Antibody Fv designs against a translation elongation factor-like protein from Chloroflexota

Target sequence: MTNGERIGEVTHYYNKISVAVVKLSQDLKVGDSVHFLGRHTDLQQEITSMQIEHQSVTEVTAGDEVAIKVKQRVRRGDSVFKLTEE

Starting design, with heavy chain (HC) and light chain (LC) each numbered sequentially: VH: QVQLVQSGAEVKKPGASVKVSCKASGYTFTSYFISWVRQAPGQGLEWMGVIYGPDLVAYAQKLQGRVTMTTDTSTSTAYMELRSLRSDDTAVYYCARRTHYAMDVWGQGTTVTVSS VL: DIQMTQSPSSLSASVGDRVTITCRASEDVSKYLSWYQQKPGKAPKLLIYAASKLHTGVPSRFSGSGSGTDFTLTISSLQPEDFATYYCQQYSTGITFGQGTKLEIK

Backbone model:
Amino acid sequence: MTNGERIGEVTHYYNKISVAVVKLSQDLKVGDSVHFLGRHTDLQQEITSMQIEHQSVTEVTAGDEVAIKVKQRVRRGDSVFKLTEE
Amino acid sequence: QVQLVQSGAEVKKPGASVKVSCKASGYTFTSYFISWVRQAPGQGLEWMGVIYGPDLVAYAQKLQGRVTMTTDTSTSTAYMELRSLRSDDTAVYYCARRTHYAMDVWGQGTTVTVSS
Amino acid sequence: DIQMTQSPSSLSASVGDRVTITCRASEDVSKYLSWYQQKPGKAPKLLIYAASKLHTGVPSRFSGSGSGTDFTLTISSLQPEDFATYYCQQYSTGITFGQGTKLEIK
């Protein structure tokens, strides 16, 4: 196991509430560890909350956009990886 | 068997640029990040940035605008270029293979000396 | 930026001693912490990742613990080859290293 799986891309960031909107190509759940990586971003965190259309969810399937609380600024176009153990 | 071999020592004047190479062998080059770390004489380690494949790069904020990291996948080689050199850029520059968790294999280091 | 502060900056110990080195983060880094060993003139070597996971080939006398802001590296019975400088490194937000802890022979 080398890295983790690229599972999506940041499509928008709401600075006032520290929320990233992520288009997912894989499933994601609260408690998963993710790595945001881009030109100005190198952030790893656990998923603590997710929302779809202002409603909290604990799991999201591939194909959806999901709002994720992030501990630091991320940028449109940043890659999102779901971490796997070696 | 996994190995990173860096280019040789450099002596530069302030205002010049330096480009350090890091040749990887023994693993699938495109499956891992390459990170660059430097260490000034008698000092600790300072992270410079990371590159993943040809298109994903992240730089340390204090180096934004002065550093460029690239790869050549056909030769499994990573490059780090630091421009507008100052005397406080004198350091040993390391490349390292990075997983999401850690820098698990390191190059031997390249000494760059910047003096007027 | 997340500041990483190691304690102590240096210490002297004898072969066979139990040694503990601490690392404190200025903000929560969860378990996103690694430990490295560096000998003079050499590149660092990875010891511990994810706060407590031993890297392949690292002797079992090394262990790591902690989460959040407070982390420790423990060497249970010091060996002659363990005299080196040790660095912690967070990878939660960007990458920052602690200032290092120099472990010297008494």

All structures and binding outcomes described here were predicted by computation rather than measured.

The first candidate changed Y to W at HC position 101, in CDR-H3. The tyrosine lay against target E85 and E86 and hydrogen-bonded to the E85 backbone. The modelled interaction got stronger, and this design became the baseline. Tryptophan contacted target N3, L83, T84 and E85 and bonded to the T84 backbone, probably benefiting from a broader ring that reached nonpolar L83. Elsewhere, LC Y32 gained a hydrogen bond to target E46, while HC V57 lost its backbone bond to target R39.

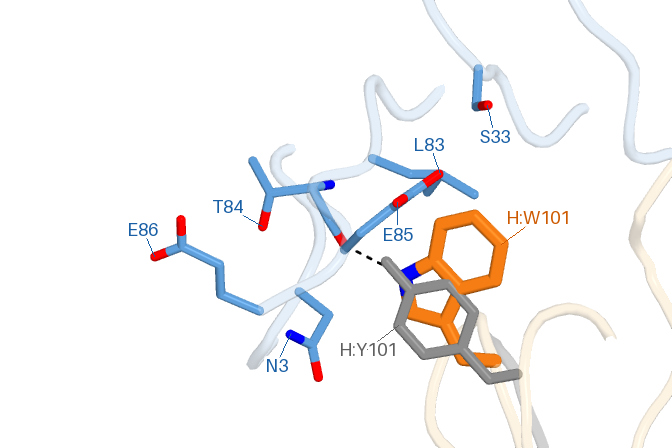
Y to W at HC 101 near target N3 and L83 to E86, with the old side chain gray, the new one orange and target residues blue. The close-ups each come from a single predicted structure, whose polar contacts are dashed; the text goes by what most predictions agree on, which may be fewer bonds.

The next candidate combined W back to Y at HC 101 with S to A at LC 92, in CDR-L3, where serine hydrogen-bonded to target K71 and the Q44 backbone. Together they weakened the modelled interaction. Tyrosine retained only a bond to the target E85 backbone, and alanine only the backbone pairing with Q44. Lost ring packing and the missing hydroxyl could both have contributed.

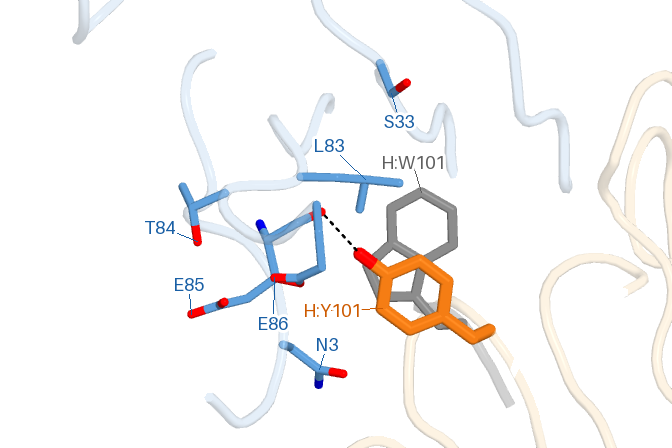
W to Y at HC 101, beside target N3 and L83 to E86.

At LC framework position 49, Y was changed to H. The tyrosine had no consistent contact with the target. The modelled interaction got weaker. Histidine only grazed target E86, and the bond from LC Y32 to target E46 disappeared, but the local contacts offered little explanation.

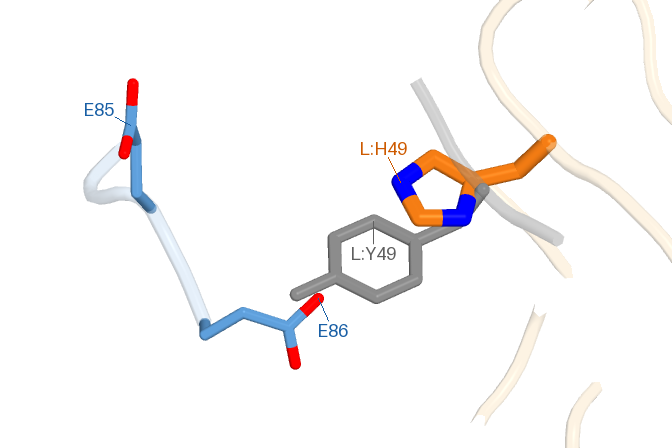
Y to H at LC 49, with target E85 and E86.

Y to E was tried at the same position. Here the modelled interaction became much weaker. Glutamate made no lasting contact, and the same LC Y32 bond was lost. Repulsion from the target's acidic E85 and E86 may have added to the cost of removing tyrosine.

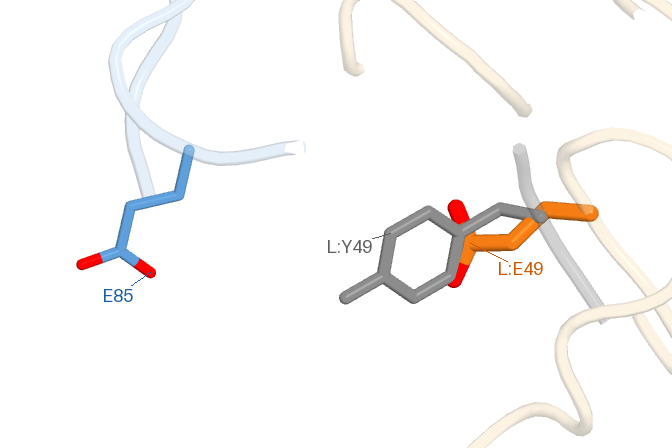
Y to E at LC 49, with target E85.

Another candidate paired Y to I at HC 32, in CDR-H1, with H to K at HC 100, in CDR-H3. The tyrosine touched target T2. The histidine sat against target G4, H35, F81 and L83, hydrogen-bonding to H35 and, through its backbone, to Q44. A weaker modelled interaction resulted. Isoleucine lost touch with the target, and lysine shifted toward target L83, T84 and E85. Leaving the H35 site was plausibly costly, though the changes were not separated.

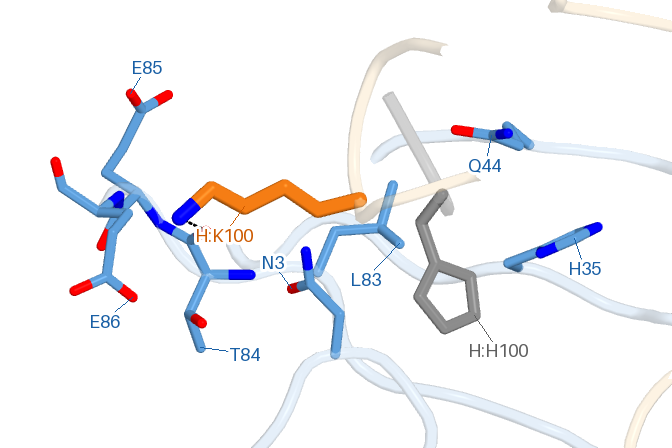
H to K at HC 100, among target H35, Q44, L83, T84 and E85.

A to Q at HC 58, in CDR-H2, came with R to N at HC 98, in CDR-H3. The alanine brushed target G38 and R39, and the arginine formed a salt bridge with target D42. The pair made the modelled interaction weaker. Glutamine bonded to the backbone of target G38 and T41, but asparagine merely skimmed N3. The new hydrogen bonds apparently could not repay the lost charge pair.

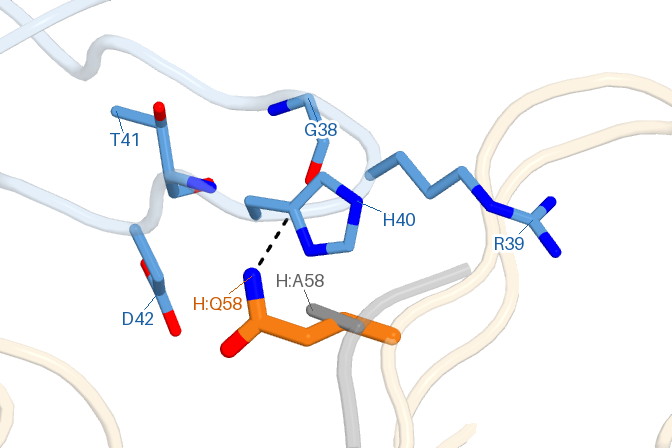
A to Q at HC 58, alongside target G38 to D42.

F to L at HC 33, in CDR-H1, was combined with T to I at LC 93, in CDR-L3. The phenylalanine rested on target H35 and L37, and the threonine on target Q72. The modelled interaction strengthened, and both changes entered the baseline. Leucine contacted target M1 and L37, isoleucine stayed on Q72, and HC R98 gained a hydrogen bond to target Q44. Better nonpolar fit may have helped, but neither change could be credited alone.

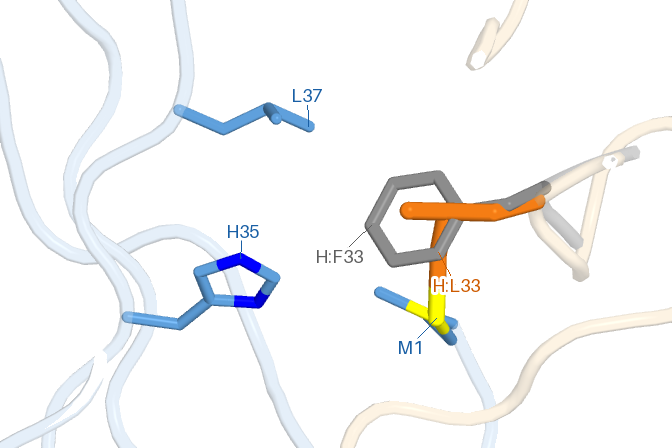
F to L at HC 33, with target M1, H35 and L37.

The following candidate changed A to L at HC 58 and G to F at LC 94, in CDR-L3. The alanine hardly reached target G38, R39 and T41, while the glycine paired with target D42 backbone to backbone. This gave a stronger modelled interaction and a new baseline. Both larger side chains settled against target H40 and D42, and the backbone pairing survived, although HC R98 lost its bond to target Q44. Together they probably covered surface that the small residues had left open.

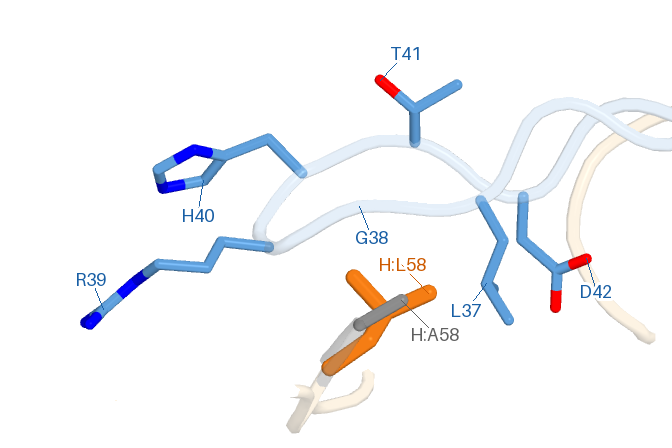
A to L at HC 58, facing target L37 to D42.

T to V at HC 99, in CDR-H3, was tested with Y to V at LC 32, in CDR-L1. The threonine touched target N3. The tyrosine lay across target S33, Q44, Q45 and E46, hydrogen-bonding to S33, E46 and the backbone of Q45 and E46. The modelled interaction weakened sharply. HC V99 still touched target N3, whereas LC V32 scarcely reached Q44, and HC W101, LC S30 and LC S92 each lost a hydrogen bond. Removing the tyrosine seemed the likelier cause.

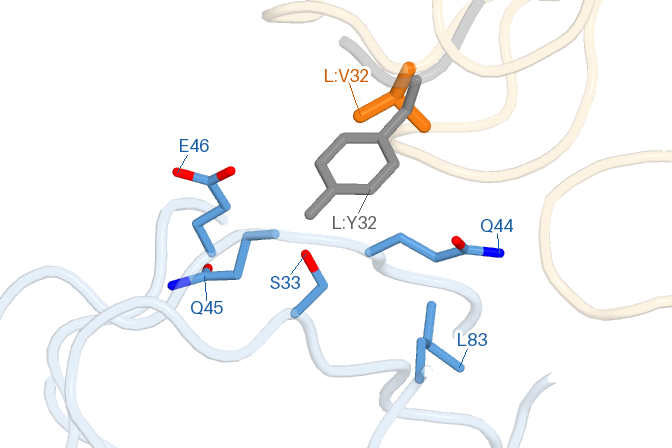
Y to V at LC 32, opposite target S33 and Q44 to E46.

At LC 28, in CDR-L1, D was changed to E. The aspartate held target K71 through a salt bridge and a backbone hydrogen bond. The modelled interaction was essentially unchanged, and the baseline stayed. Glutamate kept only the backbone bond, suggesting that the salt bridge added little.

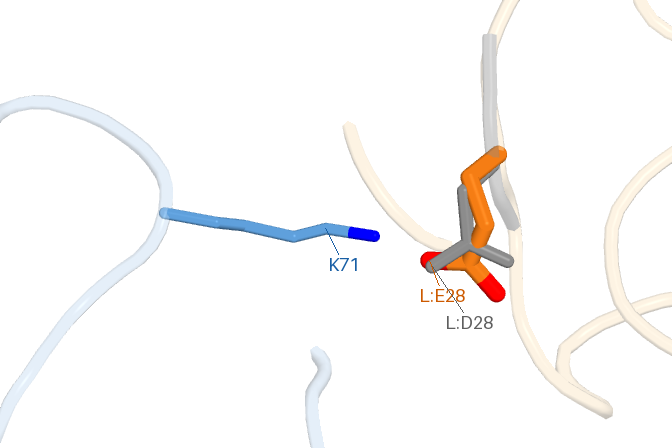
D to E at LC 28, with target K71.

D to W at LC 28, the partner of target K71, was then joined with L to K at HC 58, where leucine covered target H40 and D42. The modelled interaction came out weaker. Tryptophan preserved the backbone bond, but lysine only brushed target R39, and LC F94 lost contact with target H40. Since the K71 salt bridge had seemed dispensable, disrupted packing around H40 was a plausible cause, though tryptophan's bulk could also have mattered.

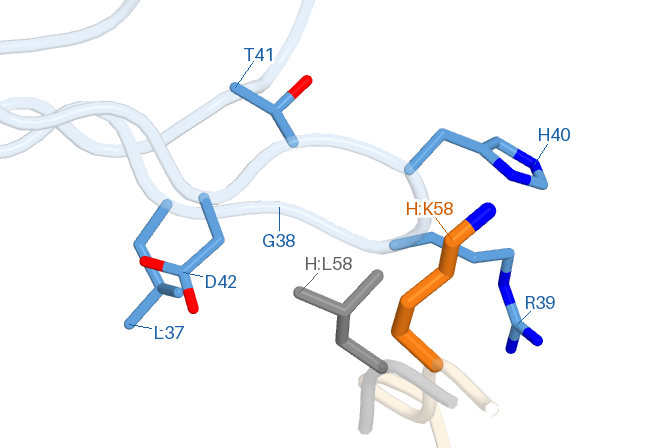
L to K at HC 58, near target R39, H40 and D42.

A single change, Y to D at LC 32, replaced the ring spanning target S33 and Q44 to E46. It weakened the modelled interaction. Aspartate made only glancing contact with target Q44, and HC W101, LC D28 and LC S30 lost hydrogen bonds. The tyrosine therefore appeared to steady the wider interface as well as making its own contacts.

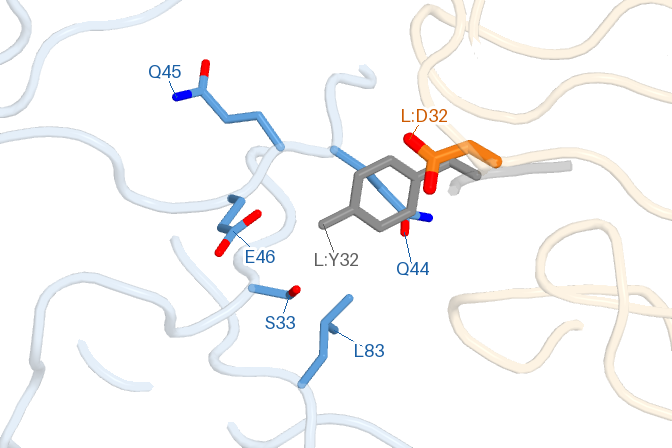
Y to D at LC 32, opposite target S33 and Q44 to E46.

Y to R at LC 91, in CDR-L3, altered a residue that leaned on target Q44. The modelled interaction was far weaker. No reliable pose emerged, so new contacts could not be assigned. A flexible, charged side chain may have been a poor substitute for a ring so near the middle of the interface.

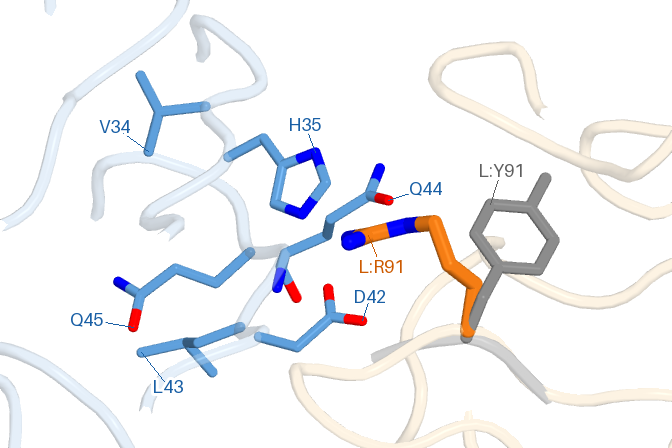
Y to R at LC 91, laid onto the earlier design's pose near target H35 and D42 to Q45.

H to S at HC 100 accompanied I to R at LC 93. The histidine bonded to target H35 and contacted F81 and L83, and the isoleucine lay on target Q72. With both changes, the modelled interaction got weaker. Serine kept target L83 and the backbone bond to Q44 but lost H35 and F81. Arginine remained on Q72, while LC D28 and S92 lost hydrogen bonds to target K71. Either change could have been responsible.

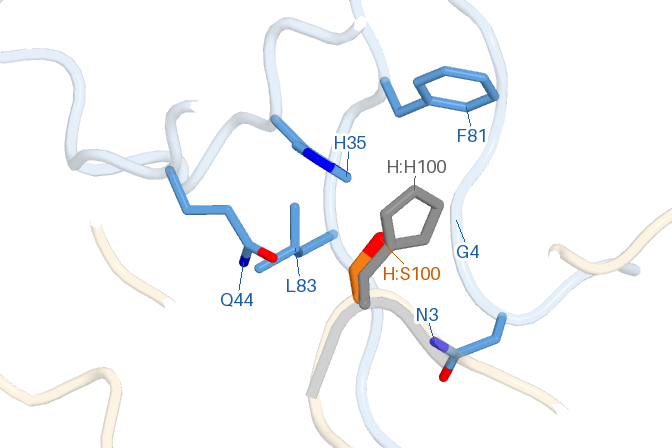
H to S at HC 100, among target H35, Q44, F81 and L83.

H to W at HC 100, against target H35, F81 and L83, was paired with D to E at LC 28, beside target K71. The modelled interaction grew much weaker. Tryptophan lay on target S33, Q44 and L83, abandoning H35 and F81, and glutamate again kept only the backbone bond. Because D to E alone had been neutral, tryptophan was the probable cause. All three replacements for histidine had lost H35 and F81, suggesting a site particular about shape and hydrogen bonding.

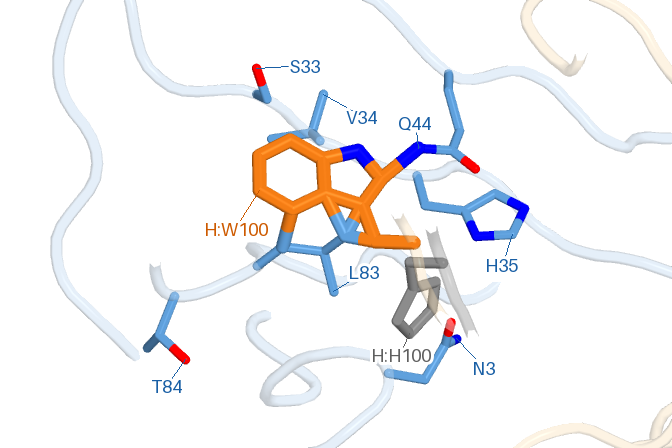
H to W at HC 100, among target S33, H35, Q44 and L83.

T to R at HC 99, which touched target N3, was combined with Y to S at LC 32, which spanned target S33 and Q44 to E46. The result was a far weaker modelled interaction. Arginine just grazed target N3 and E86, and serine Q44, while HC W101 and LC S30 again lost hydrogen bonds. Serine's hydroxyl presumably lacked tyrosine's reach, though arginine may have shared the blame.

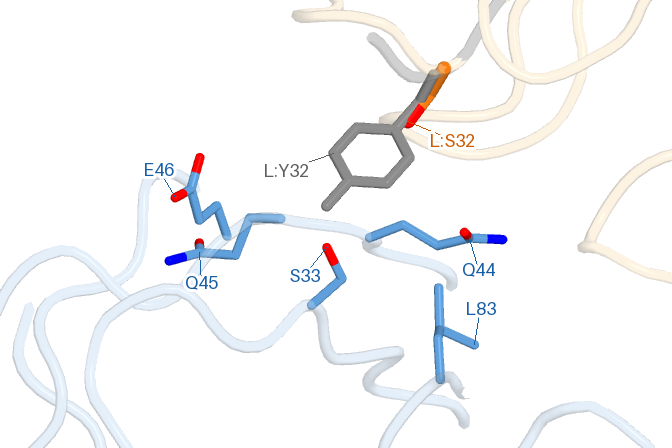
Y to S at LC 32, opposite target S33 and Q44 to E46.

The best design overall carried HC L33, L58 and W101 with LC I93 and F94. Its modelled interaction was far stronger than that of the starting design, and its interface was predicted with confidence.

Final sequence: VH: QVQLVQSGAEVKKPGASVKVSCKASGYTFTSYLISWVRQAPGQGLEWMGVIYGPDLVLYAQKLQGRVTMTTDTSTSTAYMELRSLRSDDTAVYYCARRTHWAMDVWGQGTTVTVSS VL: DIQMTQSPSSLSASVGDRVTITCRASEDVSKYLSWYQQKPGKAPKLLIYAASKLHTGVPSRFSGSGSGTDFTLTISSLQPEDFATYYCQQYSIFITFGQGTKLEIK

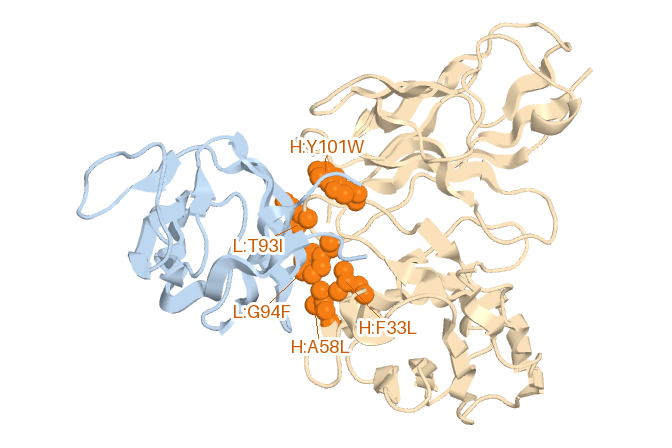
The whole final complex, with the target pale blue, the binder pale orange and side chains that differ from the start as orange spheres.

The predictions favored rings at the main contact points: tyrosine at LC 32 across target S33 and Q44 to E46, tyrosine at LC 91 on Q44, histidine at HC 100 against H35, F81 and L83, and tryptophan at HC 101 on L83 and T84. They also favored nonpolar pairs, supported only jointly: HC L58 with LC F94 over target H40 and D42, and HC L33 with LC I93 on target L37 and Q72. The best design kept HC R98 salt-bridged to target D42, and the backbones of LC 92 and 94 paired with target Q44 and D42. LC 28 accepted either acidic residue.

The predictions argued against small residues at LC 32, arginine at LC 91, and replacing the histidine at HC 100. They also disfavored losing the tyrosine at LC 49, which rested on target E86 in the final model, especially if an acidic residue took its place.